User: The target is a bacterial HNH domain-containing protein: MTNNNNSILGYHSKYHSKPTNCQLCMRKISLTFHHLIPKKMHRRTFFRKTHTRDALNQGIWICRKCHSGLHKLFDEMTLAKQFNTLEKLKQNTAVQKHVTWVAKQKVTD

The starting binder is an antibody Fv: VH: QVQLVQSGAEVKKPGASVKVSCKAFGYTFTDHFMHWVRQAPGQGLEWVGPIYLKDGDTKYAQKFQGRVTMTRDTSISTAYMELSRLRSDDTAVYYCARPVYSYKTGVSIVWGQGTMVTVSS VL: DIQMTQSPSSVSASVGDRVTIACRASQDIHIVLNWYQQRPGKAPQLLIYAADSLASGVPSRFSGSGSGTDFTLTINSLQPEDFATYYCQQDLDEPYTFGGGTKLEIK

In silico complex, binder last:
Amino acid sequence: MTNNNNSILGYHSKYHSKPTNCQLCMRKISLTFHHLIPKKMHRRTFFRKTHTRDALNQGIWICRKCHSGLHKLFDEMTLAKQFNTLEKLKQNTAVQKHVTWVAKQKVTD
Amino acid sequence: QVQLVQSGAEVKKPGASVKVSCKAFGYTFTDHFMHWVRQAPGQGLEWVGPIYLKDGDTKYAQKFQGRVTMTRDTSISTAYMELSRLRSDDTAVYYCARPVYSYKTGVSIVWGQGTMVTVSS
Amino acid sequence: DIQMTQSPSSVSASVGDRVTIACRASQDIHIVLNWYQQRPGKAPQLLIYAADSLASGVPSRFSGSGSGTDFTLTINSLQPEDFATYYCQQDLDEPYTFGGGTKLEIK
């Protein structure tokens, strides 16, 4: 039998090893975990009925500046419904404006 | 450079279906969304929906739900949009568009040349 | 759906003029607003994204501004090649709706 791990698609559970680079800006810097469906949404009836527990726990590893930028741009319902994959986040033009700016910031330990 | 080449013009009768193709050249096909946008003669732009080329995941604008099917064949780097139960108000140029982004340089979009679909009785 | 309203529907101007085009969203879209240029007989081309960021290769005479519901595209020192139709589009919430367009005619 073949198991398909979400890390092959660039998605992670919080408990898997994290990558070296921010998955949005590509900087090598301290990373935070972003649930693609934010945890506040996990108790909502729609998400409980439409997603497995494993799907609800998928996320990406991104730096603090990228993570903060997502929450400045979008509320958590919008993130959960509209931008619930890495590729949808990458293909949003406002996200790309922010990520391009973050990518040019100095890396500090 | 990425280039998108679409299939040729189509003339259809009401009630028929049309399948427009969009072939990609120049880069890896599968890690991108492809969007479909249409434009009736003399009118503005209308978004139809996207397909994620890797897994075929789609979402259509509500007005097209039930009449549009977007597919792809990764072996020939080609996306398709099929519109069924054609009406005269489906007469339009249909575009495929692929956003290209770089975290270093920002956003661009590659467009196909457009496919004219004419629906007439 | 988020409706996008452009004004004016057309404008005539001379080479060297400054032209402004307005776009209004039916609800708050923050900065999630793009501008496209479409020359006659051609596919649209991305001009500005995220309200004010120029797409690659776009001349600096183009600029965008605004946030929330009210947005402006400005063309400084209009050139003959700027004869085109301009569309705004929001990409916050599906369907990603376009404005009705503004046709720019060179006198």
């Amino acid at each position: 039998m073949t198991n398909n791990n979400n890390s092959i698609l660039g998605y992670h559970s919080k408990y898997h090893s994290k990558p070296t680079n921010c998955q949005l800006c590509m900087r090598k810097i301290s990373l935070t975990f972003h649930h693609l469906i934010p945890k506040k949404m996990h108790r909502r009836t729609f998400f409980r009925k439409t997603h497995t527990r494993d799907a609800l726990n998928q996320g990406i590893w991104i730096c603090r500046k990228c993570h903060s930028g997502l929450h400045k741009l979008f509320d958590e319902m919008t993130l959960a419904k509209q931008f619930n994959t890495l590729e949808k986040l990458k293909q949003n033009t406002a996200v790309q404006k922010h990520v391009t700016w973050v990518a040019k910031q100095k890396v500090t330990d | 450079q990425v280039q998108l080449v679409q299939s040729g013009a189509e003339v259809k009768k009401p009630g028929a279906s049309v399948k427009v193709s969009c072939k990609a050249f120049g880069y890896t096909f599968t890690d991108h969304f492809m969007h479909w946008v249409r434009q009736a003669p003399g009118q503005g732009l209308e978004w139809v929906g996207p397909i994620y080329l890797k897994d075929g995941d789609t979402k259509y604008a509500q007005k097209f739900q039930g009449r549009v099917t977007m597919t792809r064949d990764t072996s020939i780097s080609t996306a398709y949009m099929e519109l069924s139960r054609l009406r005269s108000d489906d007469t339009a140029v249909y575009y495929c568009a692929r956003p290209v982004y770089s975290y270093k340089t920002g956003v661009s979009i590659v467009w196909g040349q457009g496919t004219m679909v004419t629906v007439s009785s | 759906d988020i409706q996008m309203t452009q004004s004016p529907s057309s404008v005539s101007a001379s080479v060297g003029d400054r032209v402004t085009i307005a776009c209004r969203a039916s609800q708050d879209i923050h900065i999630v607003l793009n501008w496209y240029q479409q020359r006659p007989g051609k596919a649209p081309q991305l001009l500005i994204y995220a309200a004010d960021s120029l797409a690659s290769g776009v001349p600096s005479r183009f600029s965008g501004s605004g946030s929330g519901t009210d947005f402006t595209l400005t063309i400084n020192s209009l050139q003959p090649e700027d004869f085109a139709t301009y569309y705004c589009q929001q990409d916050l919430d599906e369907p990603y709706t376009f404005g009705g367009g503004t046709k720019l005619e060179i006198k």

Where do they meet?

Reply: The structures and binding effects here are all computed predictions, not experimental findings. HC and LC mark the antibody's heavy and light chains, numbered sequentially along each, and residues with no chain label belong to the target.

The site is mostly helical. HC F33 and HC Y52 rest against E87, with HC F33 also reaching Q91. The light chain covers hydrophobic L73, F74 and A94, hydrogen-bonds to Q82, N92 and T93, and forms a salt bridge with K97.

User: Do LC D52E and LC E94T together do anything to binding?

Reply: Yes, they are predicted to weaken it greatly. Beforehand, LC D52 in CDR-L2 pairs with K97, and LC E94 in CDR-L3 grazes Q82. The variant has no reliable pose, so its contacts are unknown. A longer acid may fit K97 poorly, but this step cannot separate the two mutations.

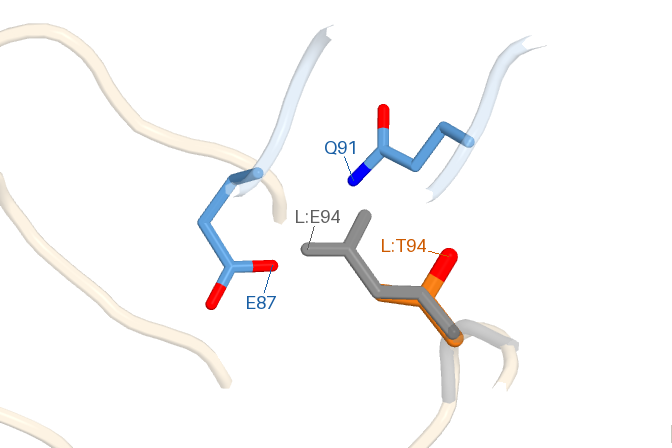
LC E94T with target E87 and Q91, the old binder overlaid on the new pose, shows the old side chain in gray, the new in orange and target residues in blue. Each close-up shows one of several predicted models, with close polar atoms joined by dashes; the text counts only contacts that most of the models share.

User: If the starting binder carried HC H35R, would its binding get stronger?

Reply: Yes, it is predicted to get stronger, and this becomes the best design so far. In CDR-H1, histidine only brushes Q91, whereas the longer arginine hydrogen-bonds to it. Meanwhile, HC Y103 loses its packing with C25 and M26 and its backbone hydrogen bond to T100, so the new bond is only part of the change.

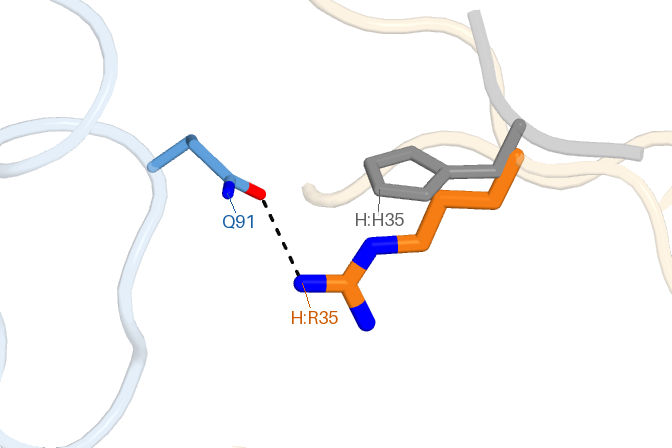
HC H35R is shown with target Q91.

User: Keeping HC R35, determine whether binding rises after LC A50Y.

Reply: No, predicted binding falls sharply. LC A50 in CDR-L2 sits against A94 and K97, and with tyrosine the complex cannot be placed with confidence. A space that suits a methyl group probably has no room for an aromatic ring.

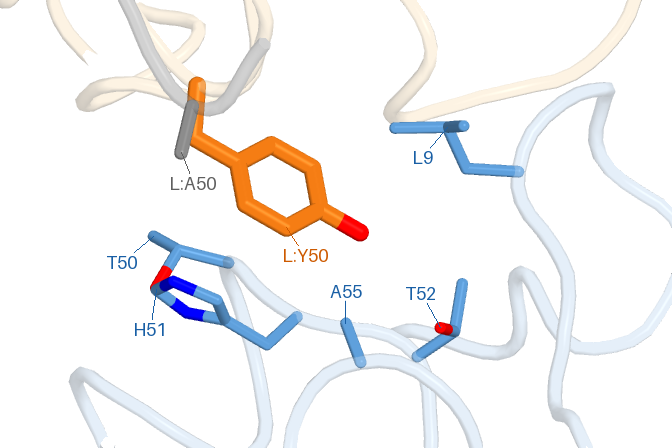
LC A50Y is shown with target L9, T50, H51, T52 and A55, the old binder overlaid on the new pose.

User: If we make LC D52P, do we lose affinity?

Reply: Yes, computed affinity falls a long way. Proline removes the negative charge that pairs with K97 and restricts the CDR-L2 backbone. Either could matter, and no dependable pose emerges to distinguish them. LC D52 stays.

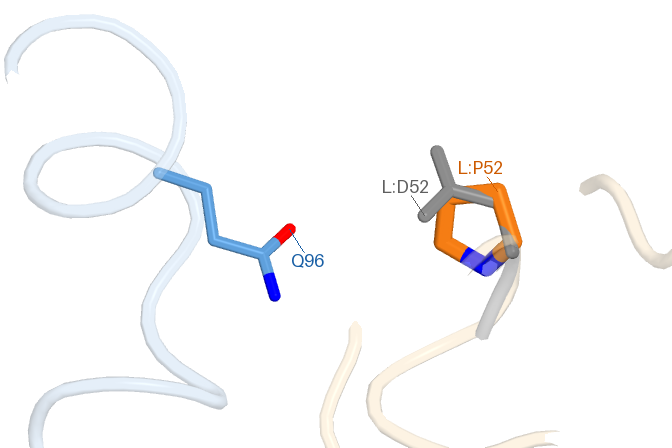
LC D52P is shown with target Q96, the old binder overlaid on the new pose.

User: Is HC Y101S likely to be harmful to binding?

Reply: Yes, it is predicted to be harmful. This CDR-H3 tyrosine lies against Q96. Serine still touches Q96 and even adds a hydrogen bond to it, which suggests that the broad surface of the ring is worth more here than a small polar contact.

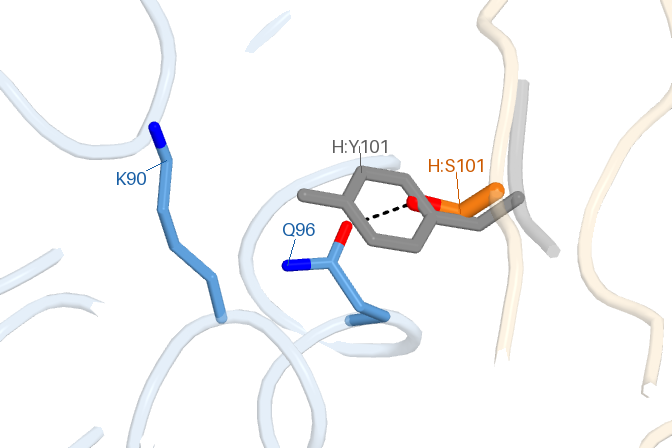
HC Y101S is shown with target K90 and Q96.

User: Is HC R35Y bad news for binding?

Reply: No, the prediction is neutral. Tyrosine gives up arginine's hydrogen bond and only skims Q91. Elsewhere, HC V107 gains packing with Q96, LC N34 gains packing with T93, and LC D91 gains a hydrogen bond to the T93 backbone, which may compensate. The best design so far keeps HC R35.

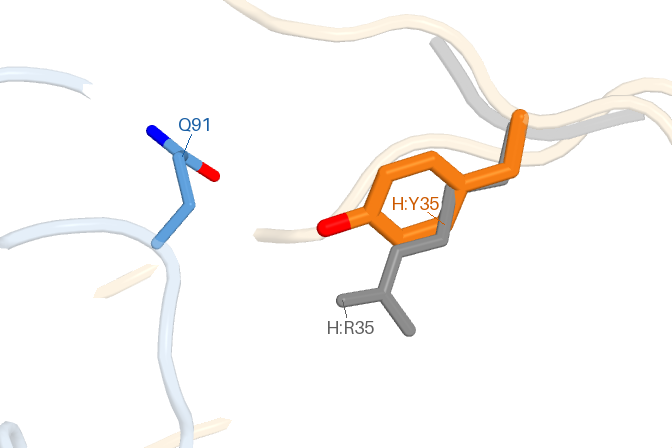
HC R35Y is shown with target Q91.

User: Does LC H30N do anything to binding at all?

Reply: Yes, it strengthens predicted binding and joins HC R35 in the best design so far. The CDR-L1 histidine hardly reaches L73. Asparagine settles against L73 and hydrogen-bonds to the backbone of K72, so its compact amide seems better suited to approaching this helix.

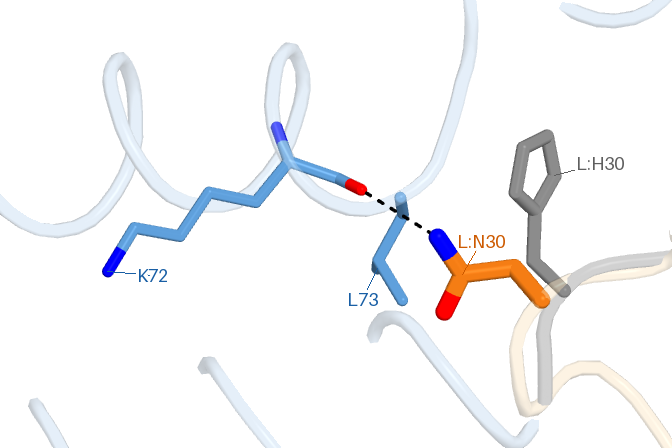
LC H30N is shown with target K72 and L73.

User: If that design carried HC F33L, would it bind more strongly?

Reply: No, binding is expected to weaken instead. HC F33 in CDR-H1 spans E87, K88 and Q91, while leucine keeps only Q91. HC Y52 picks up contact with K88, apparently without making up the difference. Long polar side chains have hydrocarbon stems, which a flat ring may cover better than a branched leucine.

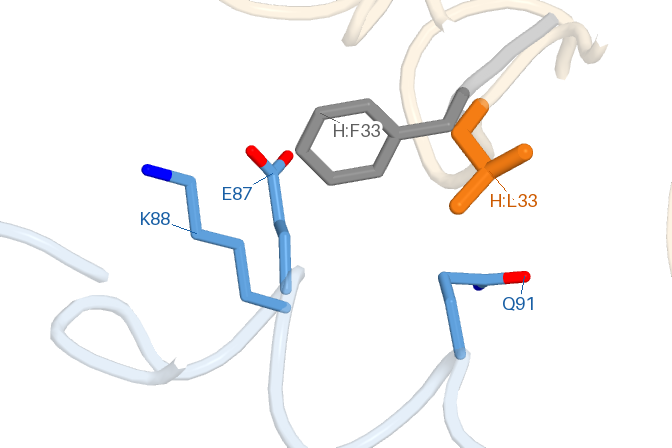
HC F33L is shown with target E87, K88 and Q91.

User: Determine whether binding rises after LC N30W.

Reply: No, modelled binding falls steeply. The asparagine fits against L73 and bonds to the K72 backbone, but the tryptophan variant has no trustworthy pose. The large indole is plausibly too bulky for that close approach, and LC N30 is retained.

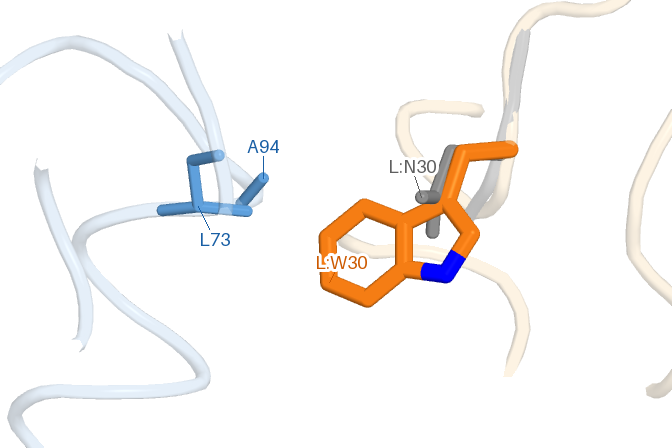
LC N30W is shown with target L73 and A94, the old binder overlaid on the new pose.

User: If we make HC F33Y and HC R35H together, do we lose affinity?

Reply: Yes, predicted affinity falls heavily, and the contacts do not explain it. Tyrosine covers E87, K88 and Q91 as phenylalanine does. Histidine hydrogen-bonds to Q91, which arginine only grazes in the model of the best design so far, and LC D91 gains hydrogen bonds to T93. Undoing the favorable HC H35R may contribute, but the share due to the added hydroxyl is unknown.

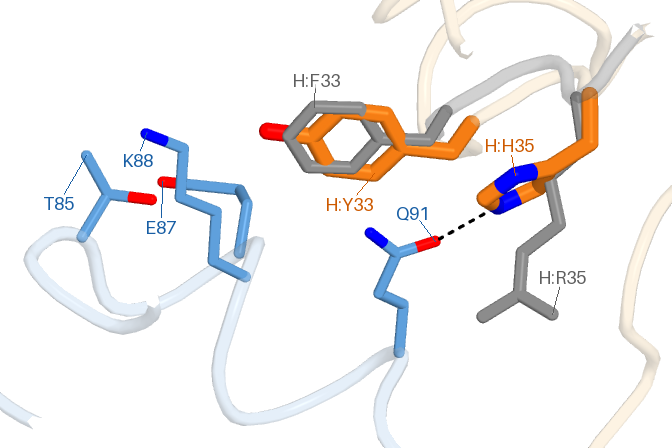
HC F33Y and HC R35H are shown with target T85, E87, K88 and Q91.

User: Is HC D57Y likely to harm binding?

Reply: No, it is predicted to be neutral. The CDR-H2 aspartate makes marginal contact with K88, whereas tyrosine lies against it and forms a hydrogen bond. Those gains may just offset the loss of a negative charge near the lysine. The mutation is not carried forward.

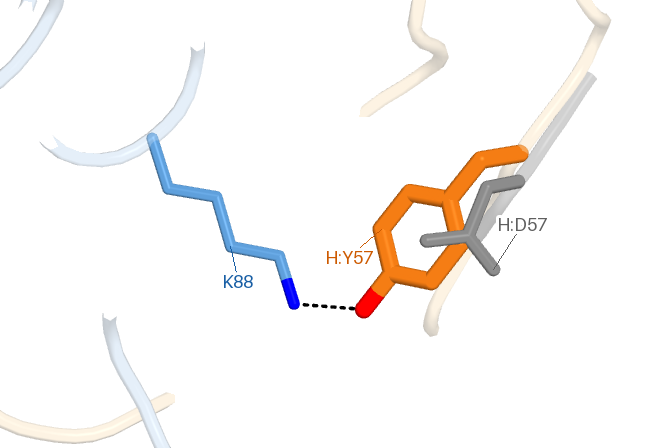
HC D57Y is shown with target K88.

User: If the binder carried HC F33Q, would its binding get stronger?

Reply: No, it is predicted to weaken. Glutamine touches Q91 and bonds to it through its own backbone, but loses the ring's contacts with E87 and K88. The HC D31 backbone also bonds to Q91, HC Y52 meets K88, and HC D57 forms a salt bridge with K88. As with leucine, new contacts nearby do not seem to replace the phenyl ring.

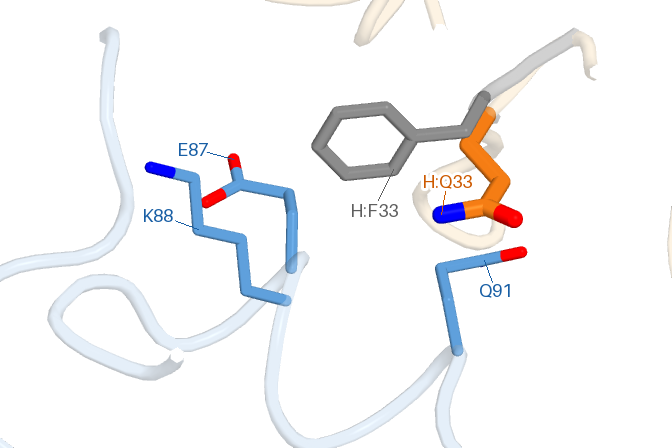
HC F33Q is shown with target E87, K88 and Q91.

User: Determine whether binding rises after HC K59L with LC N30F.

Reply: No, computed binding drops greatly. HC K59 in CDR-H2 brushes Q82, and leucine there has no lasting target contact. LC F30 trades the K72 backbone bond and L73 contact for packing against F74 and T78. The binder shifts, HC F33 loses K88, and the LC E94 backbone loses a hydrogen bond to Q82. Trouble from a large ring would agree with LC N30W, though this step isolates neither mutation.

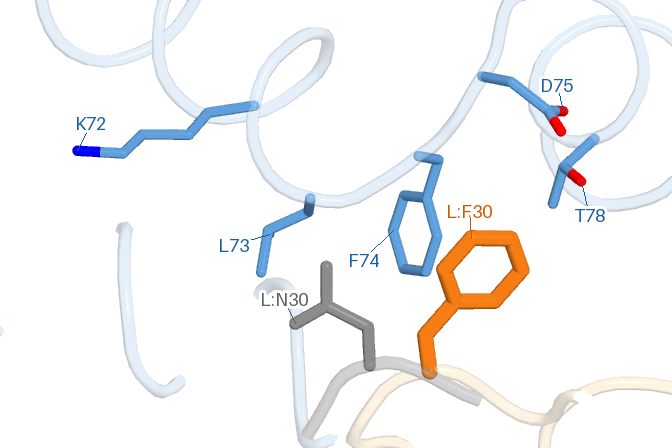
LC N30F is shown with target K72, L73, F74, D75 and T78.

User: If we make HC P99N and LC D91N, do we lose affinity?

Reply: No, we gain predicted affinity, and both enter the best design so far. In CDR-H3, HC P99 scarcely meets Q91, while asparagine hydrogen-bonds to its backbone, offering a donor that proline lacks. In CDR-L3, LC N91 sheds a negative charge and keeps the hydrogen bond from its own backbone to N92. HC V107 also gains contact with Q96. Either mutation, or both, could account for the improvement.

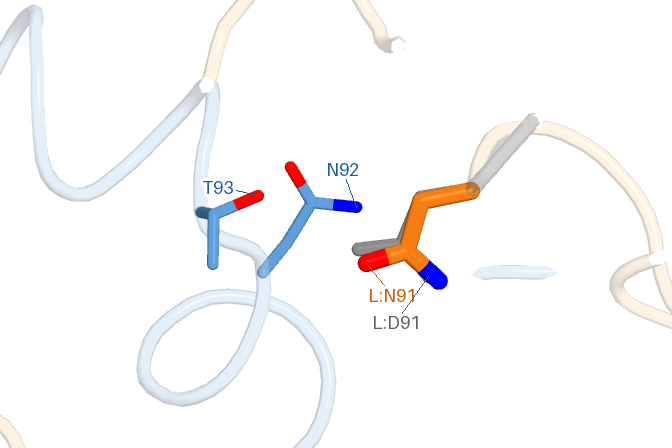
LC D91N is shown with target N92 and T93.

User: Is HC H32S likely to be harmful to that design?

Reply: No, it is expected to be neutral. This CDR-H1 histidine has no consistent contact with the target, and serine only skims E87 and Q91. Neither seems to contribute much to the interface, and HC H32 stays.

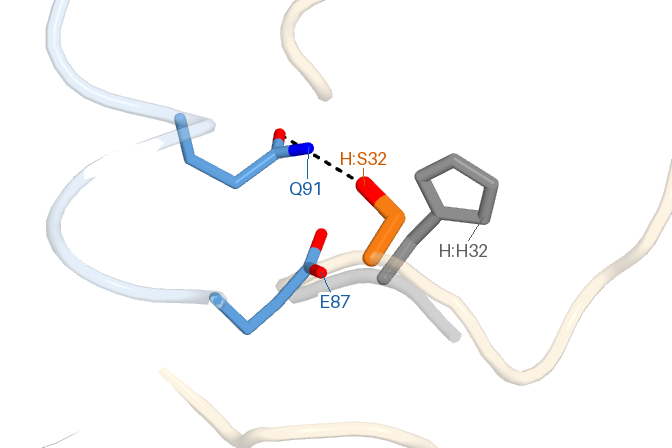
HC H32S is shown with target E87 and Q91.

User: Plainly put, is HC R35N bad news for binding?

Reply: No, predicted binding is about the same, so arginine stays. The shorter asparagine loses the hydrogen bond and barely reaches Q91, and HC Y103 loses contact with A103. Since tyrosine and asparagine both match arginine without that bond, it is unlikely to be the whole reason for arginine's advantage over histidine.

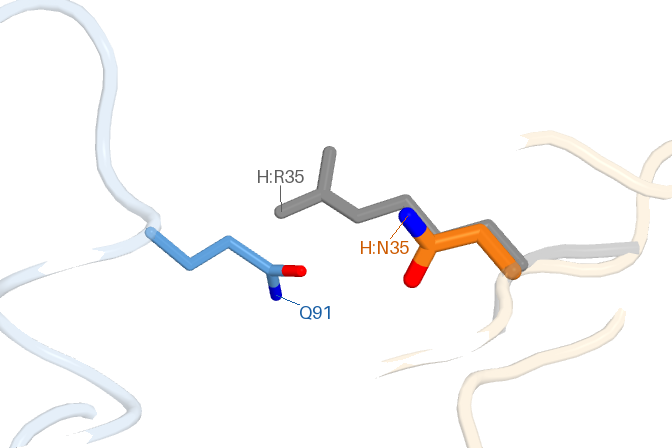
HC R35N is shown with target Q91.

User: Do HC Y52H and LC S53D together do anything to binding?

Reply: Yes, they weaken it in the prediction. In CDR-H2, histidine replaces tyrosine's packing against E87 with a hydrogen bond. In CDR-L2, LC S53 just touches K97, whereas aspartate lies against it and adds a salt bridge. Lost ring surface or repulsion from neighboring LC D52 might outweigh the new bonds, but the two effects cannot be separated.

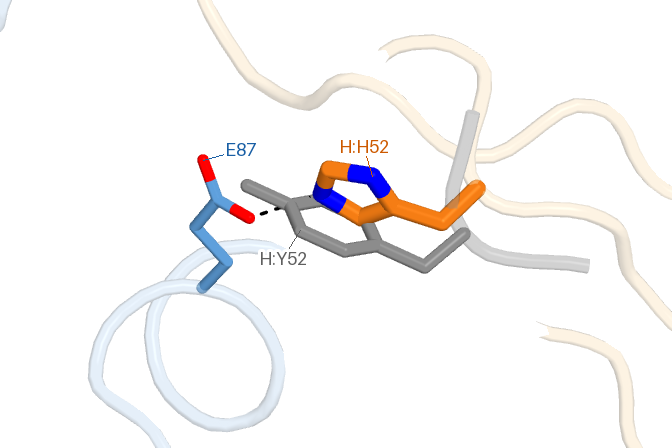
HC Y52H is shown with target E87.

User: Which design is best overall?

Reply: The one carrying HC H35R, HC P99N, LC H30N and LC D91N. It is predicted to bind far better than the start, and its interface is modelled with confidence.

Its sequence is: VH: QVQLVQSGAEVKKPGASVKVSCKAFGYTFTDHFMRWVRQAPGQGLEWVGPIYLKDGDTKYAQKFQGRVTMTRDTSISTAYMELSRLRSDDTAVYYCARNVYSYKTGVSIVWGQGTMVTVSS VL: DIQMTQSPSSVSASVGDRVTIACRASQDINIVLNWYQQRPGKAPQLLIYAADSLASGVPSRFSGSGSGTDFTLTINSLQPEDFATYYCQQNLDEPYTFGGGTKLEIK

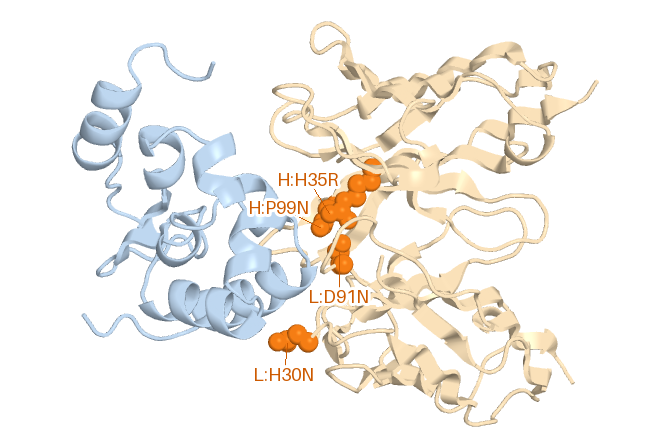
The whole final complex shows the target in pale blue, the binder in pale orange and the side chains that differ from the start as orange spheres.

User: What does this target want from a binder?

Reply: The predictions favor aromatic rings against the target's long polar side chains: HC F33 across E87, K88 and Q91, and HC Y101 against Q96, with a hydrogen bond to T100. HC Y52 on E87 may belong with them, though it changes only alongside another mutation.

They also favor compact amides near the target's backbone, most clearly LC N30 beside K72 and L73. HC N99 and LC N91, at Q91 and N92, are supported as a pair. Around A94 and K97, they favor keeping small LC A50 and acidic LC D52. There is more freedom at HC 35, where arginine, tyrosine and asparagine fare alike and histidine appears poorer, and both HC S32 and HC Y57 are tolerated.

The predictions argue against large rings at LC 30 or LC 50, proline at LC 52, and trading the rings of HC F33 or HC Y101 for smaller side chains, even when the exchange adds a hydrogen bond.